Sequence changes in a minibinder against a ClbS/DfsB family protein

The target was a ClbS/DfsB family four-helix bundle protein from a candidate division TA06 bacterium.

Target sequence: MENEELTEAWAKGRKLFFDSVEGLSEERASKPYSMGSWSVKDVVAHLVFWDEELLRSIEALMRGDRPAFLDQDWDSLNAREVARRKDQSLEEMLQDLEESGRGVKSLIASLDEGQLSLRRGQKWKTWDVTIEWLVSGNIGHDGHHARKIAAWRNSLRM

Starting binder sequence: MNDSDEFYAKVLKKLIEKGRPDEARAQLAFFESVDSPEGKKFFEKYENASDEELDEVIDEAFE

Predicted complex (target, then binder):
């Protein structure tokens, strides 16, 4: 996939996420919306972390190093990063997401197709970990959360 | 299904068309894993889907 197409898809997914939380109050954003766990604020914190981890992982791959998250317990990472931002306001967290997103978009836009598909010998299970692989997952993730949040908000219209 | 879901589903299906269904499985499993505290369990869910089932499994993931 070419970097322009990938950058556009990323930006579209991120816009969908911001649209899904547009106008949400601090109070509603702080209440769990899914079965048994996360609020919208928790999702924002989670996305900021994975933006930051994506940036670190892309830089690691370009250096020939192994992305750190591949050897960590992702459930523990998610719980820690959600807890770390617990006392931030929704506005502050959305500003952090804007900042992390600008970094992601800028980095993806700077990479050519060869860099996106570069194989550096890093594997997760039997699959090569490429920059394109990481970015594609990040894109799908934004849309996934946007869909779930939109559905939840529609259920509240009464 | 939103436009981002449609785009990503097309990316996965293009991998299948190119003869790379194992990469599509890994991507779909990665997609689900970052959403869940127990995300590692999704990789078993998708590893055993046949190539024929995989097209339908992708559509279901974005419903």
């Amino acid at each position: 996939m070419e970097n322009e197409e990938l950058t556009e898809a990323w930006a579209k997914g991120r816009k969908l996420f911001f649209d899904s939380v547009e106008g949400l109050s601090e109070e509603r954003a702080s209440k769990p919306y899914s079965m048994g766990s996360w609020s919208v604020k928790d999702v924002v914190a989670h996305l900021v972390f994975w933006d930051e981890e994506l940036l670190r992982s892309i830089e690691a791959l370009m250096r020939g190093d192994r992305p750190a998250f591949l050897d960590q317990d992702w459930d523990s990472l998610n719980a820690r990063e959600v807890a770390r931002r617990k006392d931030q306001s929704l506005e502050e967290m959305l500003q952090d997401l804007e900042e992390s997103g600008r970094g992601v978009k800028s980095l993806i836009a700077s990479l050519d197709e060869g860099q996106l598909s570069l194989r550096r010998g890093q594997k997760w299970k039997t699959w090569d970990v490429t920059i394109e692989w990481l970015v594609s997952g990040n894109i799908g993730h934004d849309g996934h959360h946007a869909r779930k949040i939109a559905a939840w908000r529609n259920s509240l219209r009464m | 299904m939103n436009d981002s879901d449609e785009f990503y589903a097309k990316v996965l299906k293009k991998l299948i068309e190119k003869g790379r269904p194992d990469e599509a499985r890994a991507q779909l499993a990665f997609f689900e894993s970052v959403d869940s505290p127990e995300g590692k369990k999704f990789f078993e869910k998708y590893e055993n889907a046949s190539d024929e089932e995989l097209d339908e499994v992708i559509d279901e993931a974005f419903e």

All structures and effects described here come from computational predictions of the binding interface, not from measurements.

1. The Y8F, Q27S variant showed reduced predicted binding to the target. In the starting binder, Y8 lay against the target's S136 and G140, while Q27 rested on the target's W133 and hydrogen-bonded to its backbone. The mutations removed a hydroxyl from one and shortened the other. The complex could no longer be modelled reliably, so we could not tell which change mattered, and we kept the starting design.

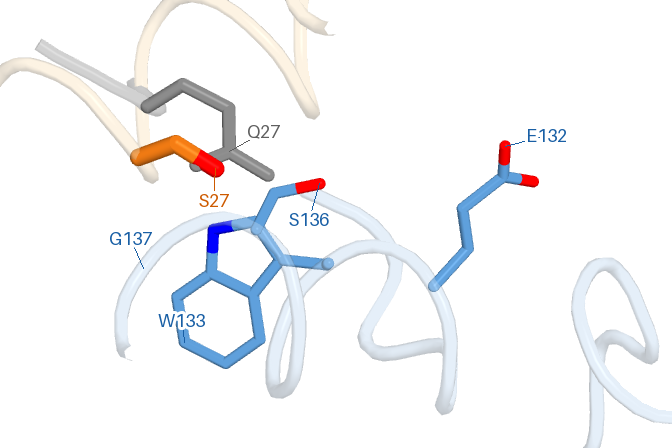
Q27S beside the target's E132, W133 and S136, with the old side chain in gray, the new one in orange and target residues in blue. These views use one predicted model apiece and draw its polar contacts as dashes; a bond that most other predictions lack is treated as absent in the text.

2. With D5N and S36A, the binder was expected to bind less tightly. Its D5 had formed a salt bridge with the target's R147, whereas S36 only grazed the target's D75 and N78. Losing the charge pair was a plausible cause, but the variant had no dependable pose to check this against. Neither mutation was kept.

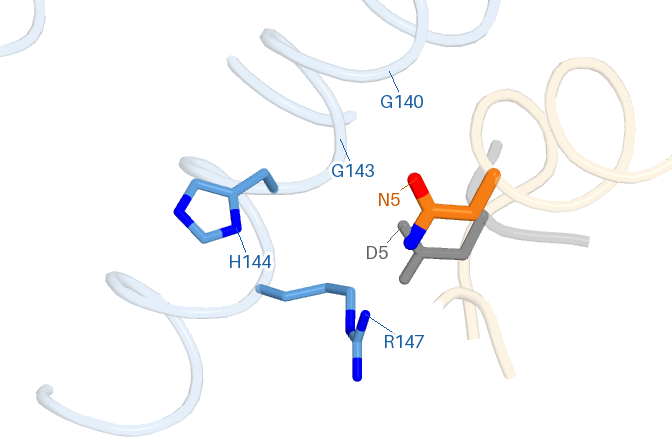
D5N with the target's G143, H144 and R147.

3. When D35Y and K40E were introduced into the starting design, predicted binding improved greatly. The binder's D35 had hydrogen-bonded to the target's H144 and H145. Tyrosine instead lay against the target's W50, G137 and H141, with a backbone hydrogen bond to H46. Meanwhile, K40E gave up a salt bridge with the target's D73 and made no lasting contact. Fitting a ring among aromatic neighbours seemed the likelier source of the gain, although the mutations were not tested apart. Both were carried forward.

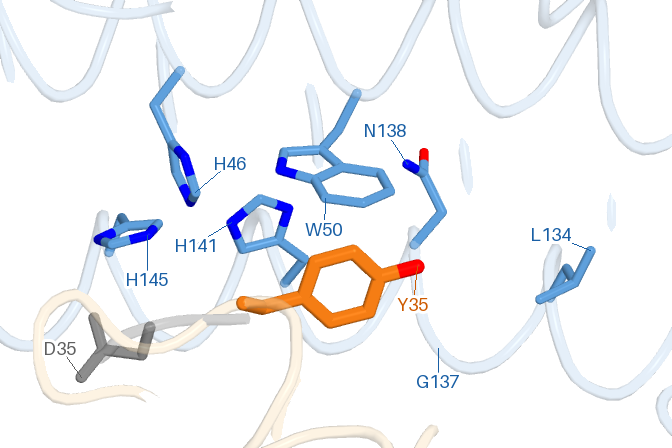
D35Y among the target's H46, W50, G137 and H141.

4. Where A29L and Y35P were made, the binder's predicted affinity fell sharply. Its A29 had touched the target's W124, and leucine needed more room there. Proline removed the newly placed aromatic ring and could have distorted the end of the binder's second helix. No reliable pose emerged to separate these possibilities, and the best design so far stood.

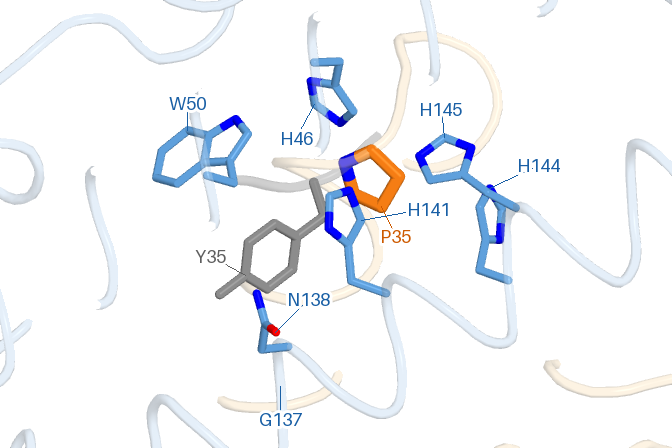
Y35P with the target's H46, W50 and H141.

5. The D22Y, F43D variant showed greatly reduced predicted binding. At binder position 22, tyrosine settled against the target's W127, which aspartate had hardly reached. But the binder's F43, in the third helix, had covered the target's W124 and K125, and aspartate there held no steady contact. A short, charged side chain was probably a poor substitute on that surface. We discarded the pair.

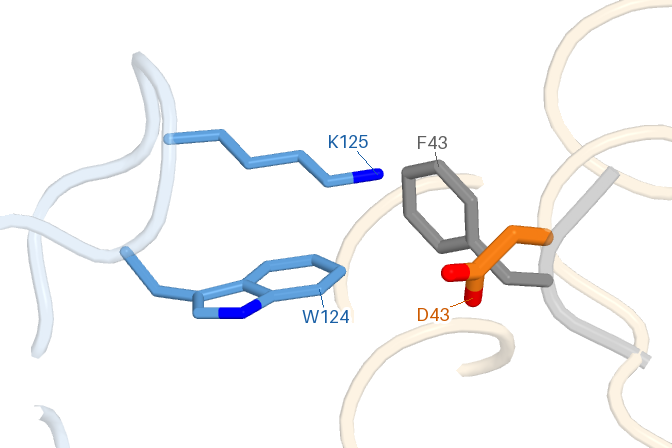
F43D beside the target's W124 and K125.

6. With D5N and E63N, the binder was expected to bind less tightly. This time the binder's N5 could be seen touching the target's G143 and hydrogen-bonding to the backbone of H144, with the R147 salt bridge gone. Binder position 63 only brushed that arginine before and after. Both variants containing D5N had now lost ground, suggesting that a neutral hydrogen bond did not replace the charge pair. The best design so far was unchanged.

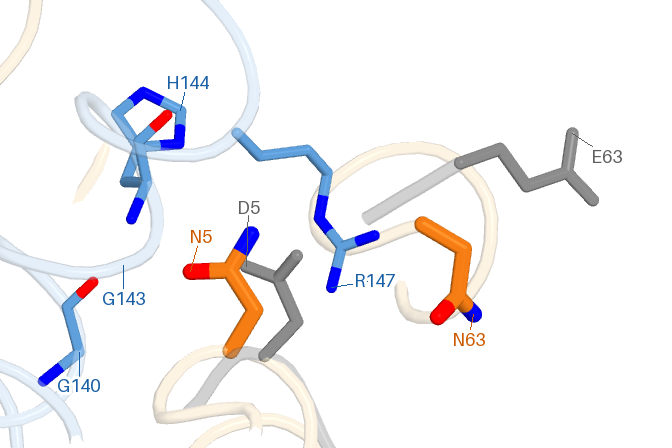
D5N and E63N near the target's G143, H144 and R147.

7. When Q27R, F43R and E60R were introduced into the best design so far, predicted binding improved. The binder's R27 kept the contact with the target's W133 and added a salt bridge to E132, a good match for a long side chain with a positive tip. Its R43 still reached the target's W124, as aspartate had not, though it came near the like charge of K125. The binder's R60, like the glutamate before it, made no persistent contact. The new salt bridge was an attractive explanation, but the credit belonged to the set, and all three were kept.

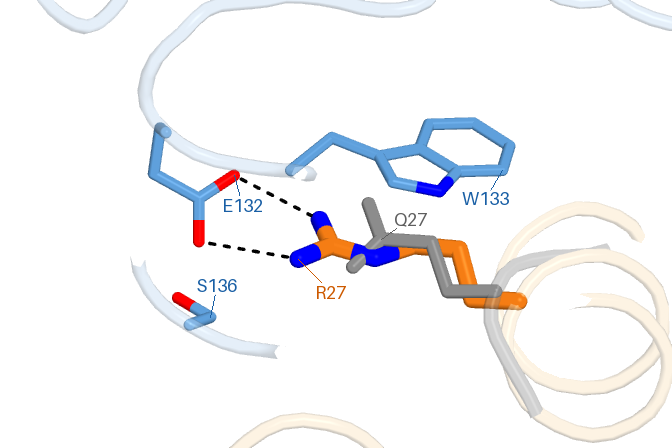
Q27R with the target's E132, W133 and S136.

8. Where E32M and E40K were made, the binder's predicted affinity climbed. Its M32 lay against the target's H144, which glutamate had only skimmed. Restoring lysine at binder position 40 recovered the salt bridge with the target's D73 and retained a backbone hydrogen bond to D75. A positive charge suited those two aspartates, hinting that the earlier K40E had merely ridden along with D35Y. This became the best design so far.

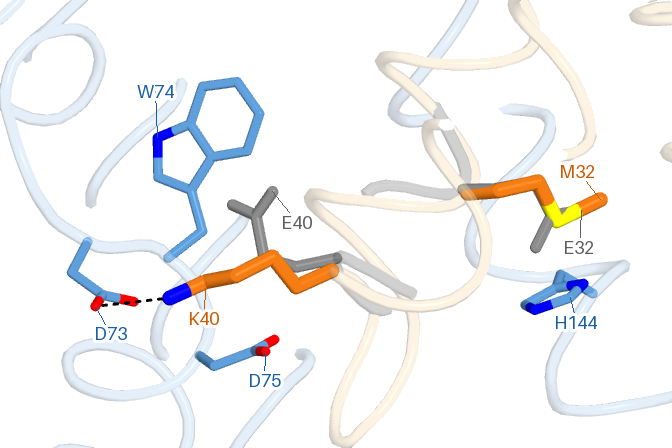
E40K and E32M with the target's D73, D75 and H144.

9. The Y8Q, A26D variant showed much weaker predicted binding. The binder's Y8 had lain across the target's S136, G137 and G140, where glycines left room for a flat ring. Glutamine traded that coverage for hydrogen bonds to the backbone of the target's S136 and I139. The binder's D26 gained a salt bridge with the target's K125 and touched W124, but lost alanine's contact with W127. The new polar bonds apparently did not make up for the lost packing, and both mutations were dropped.

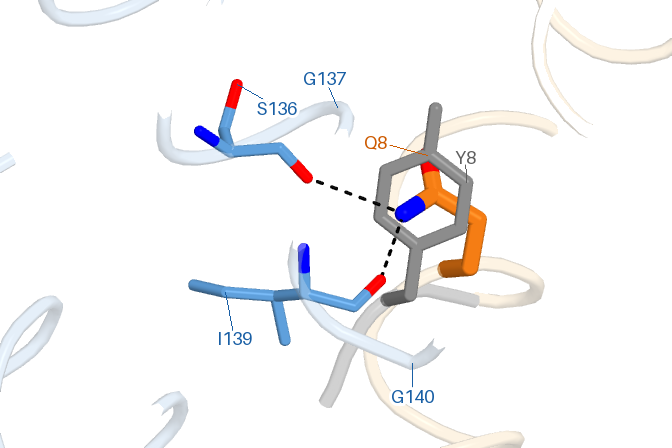
Y8Q against the target's S136, G137, I139 and G140.

10. With R27D and V34A, the binder was expected to bind far less tightly. Aspartate put a negative charge where the binder's R27 had paired with the target's E132 and hydrogen-bonded to S136. Alanine trimmed the binder's V34, which had nestled among the target's W50, F69 and W74. Either repulsion or an underfilled pocket could have been responsible, and the pose was too uncertain to say. We kept neither change.

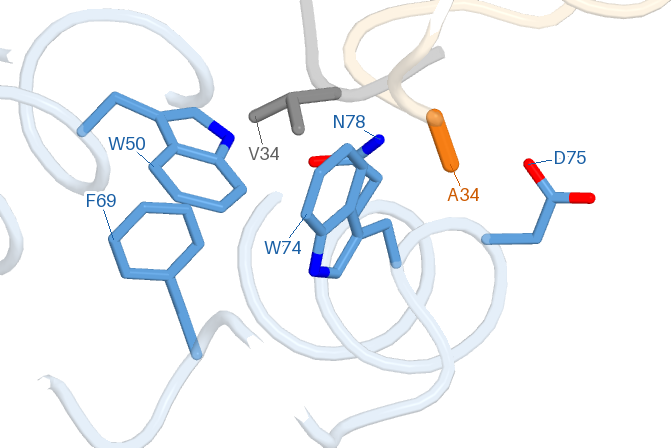
V34A among the target's W50, F69 and W74.

11. When D5S and Y35K were introduced into the best design so far, predicted binding was greatly weakened. Serine at binder position 5 lost the salt bridge with the target's R147. The binder's K35 made backbone hydrogen bonds with the target's H46, H141 and H145, yet no longer covered W50 or G137. This fitted a preference for a ring at position 35, though the lost charge pair could also have contributed. The variant was set aside.

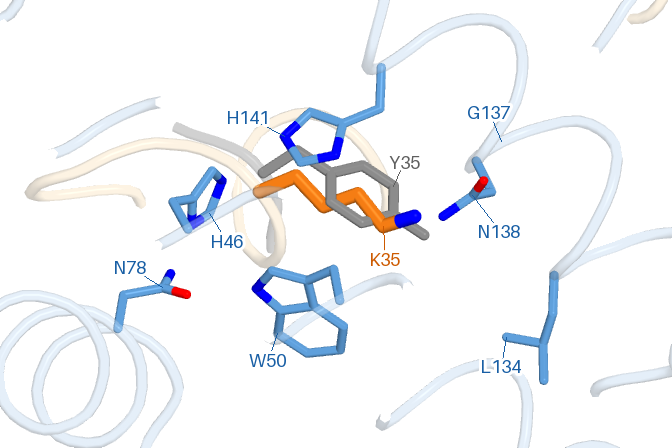
Y35K with the target's H46, W50, G137 and H141.

12. Where V11R and R20H were made, the binder's predicted affinity was essentially preserved. Its R11 exchanged valine's contact with the target's S136 for salt bridges to E2 and E132, and its H20 removed a positive charge from beside the target's R119. However, the binder's F7 lost contact with the target's M1 and S136, and its R27 lost the hydrogen bond to S136. Gains and losses may have cancelled, and the best design so far remained in place.

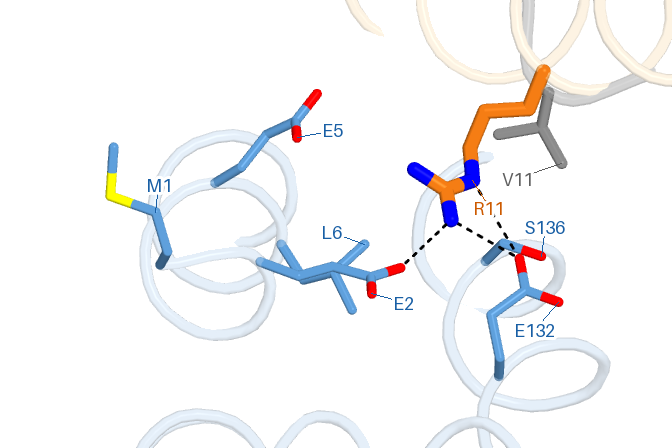
V11R near the target's E2, E132 and S136.

13. The F31Y, E47Q variant showed a large drop in predicted binding. The binder's F31 had fitted against the target's G137, G140, H141 and H144. Tyrosine added hydrogen bonds to the backbone of G140 and H141 but lost H144, and the binder's Y8, M32 and D5 each lost some packing too. The binder's Q47 reduced a salt bridge with the target's K125 to a hydrogen bond. The extra hydroxyl may have disturbed a snug fit, although its effect was not isolated. Neither mutation was retained.

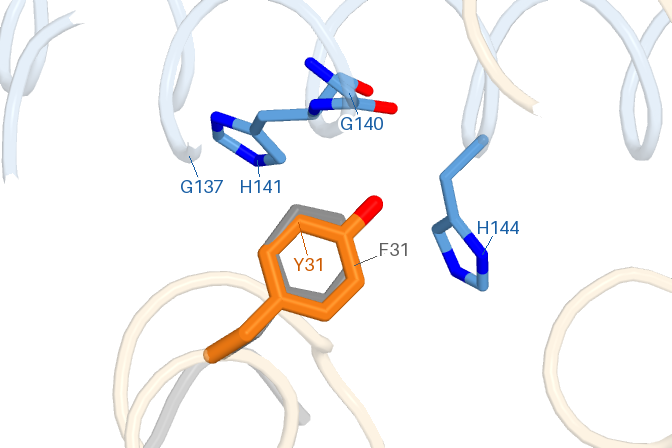
F31Y against the target's G137, G140, H141 and H144.

14. With A26L and E63Y, the binder was expected to bind less tightly. Its L26 reached the target's W124 and K125 as well as W127, and its Y63 lay against the target's R147 and hydrogen-bonded to it. Yet the binder's N2 came away from the target's G143, and its F7 from L6. The added bulk perhaps shifted the binder's seating, so we kept the original residues.

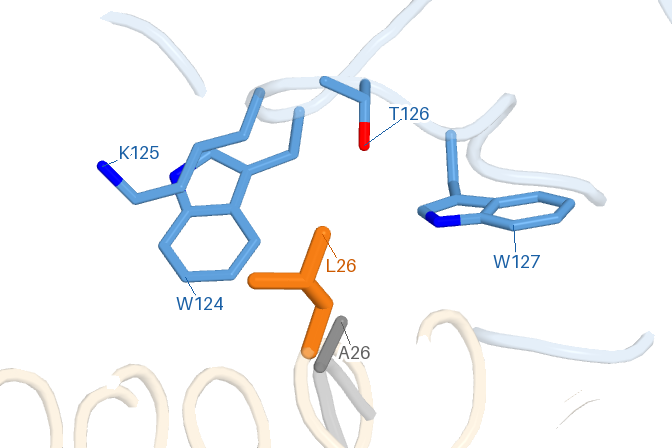
A26L with the target's W124, K125 and W127.

15. When F7W and F62Y were introduced into the best design so far, predicted binding weakened. The binder's W7 kept phenylalanine's contacts with the target's L6, A9, S136 and I139 but lost M1, and the binder's N2 let go of the target's L16 and G143. A backbone hydrogen bond between the binder's Y62 and the target's R147 did not compensate. The larger ring may have displaced the start of the first helix, and the pair was dropped.

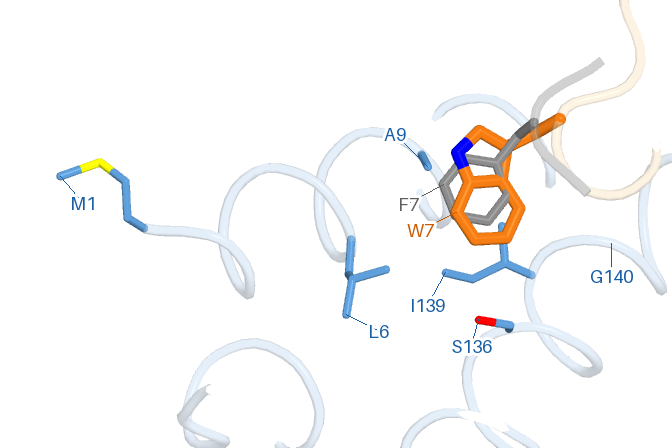
F7W among the target's M1, L6, A9 and I139.

16. Where D22V and E38G were made, the binder's predicted affinity slipped. Its V22 touched the target's W127 just as aspartate had, and its loop position 38 stayed only marginally in contact with the target's D75. The contacts did not explain the decline, and neither mutation was kept.

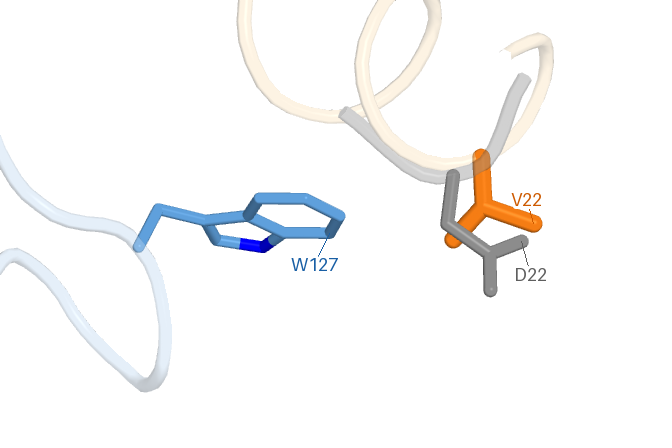
D22V beside the target's W127.

The best design overall was variant 8, with far better predicted binding than the start and a confidently modelled interface. It carried Q27R, E32M, D35Y, F43R and E60R, with position 40 back at lysine.

Final binder sequence: MNDSDEFYAKVLKKLIEKGRPDEARARLAFFMSVYSPEGKKFREKYENASDEELDEVIDRAFE

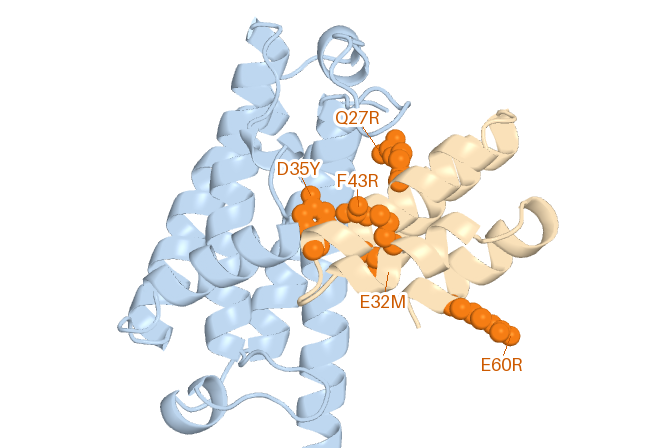
The final complex, with the target in pale blue, the binder in pale orange and side chains that differ from the start as orange spheres.

So what did this target want? Mutations always came in groups, so the preferences at single positions remained inferences. The predictions favored a largely aromatic face on the binder's second helix: F30 against the target's F69, L70, W74 and W133, F31 over G137 and G140, V34 among W50, F69 and W74, and Y35 against W50 and H141. Beside these, the binder's M32 covered the target's H144, while F7 and Y8 extended the packing from the first helix.

Around that core, the predictions favored matched charges, pairing the binder's D5, R27, K40 and E47 with the target's R147, E132, D73 and K125, respectively. Binder position 43 appeared to need a side chain large enough to reach the target's W124, and position 26 did best as alanine.

The predictions disfavored variants that removed the charge at binder position 5, put a short side chain at 27 or 43, replaced the ring at 8 or 35, or enlarged the residues at 7, 26 or 31. Above all, extra hydrogen bonds and salt bridges did not pay off in these models when they came at the cost of existing packing.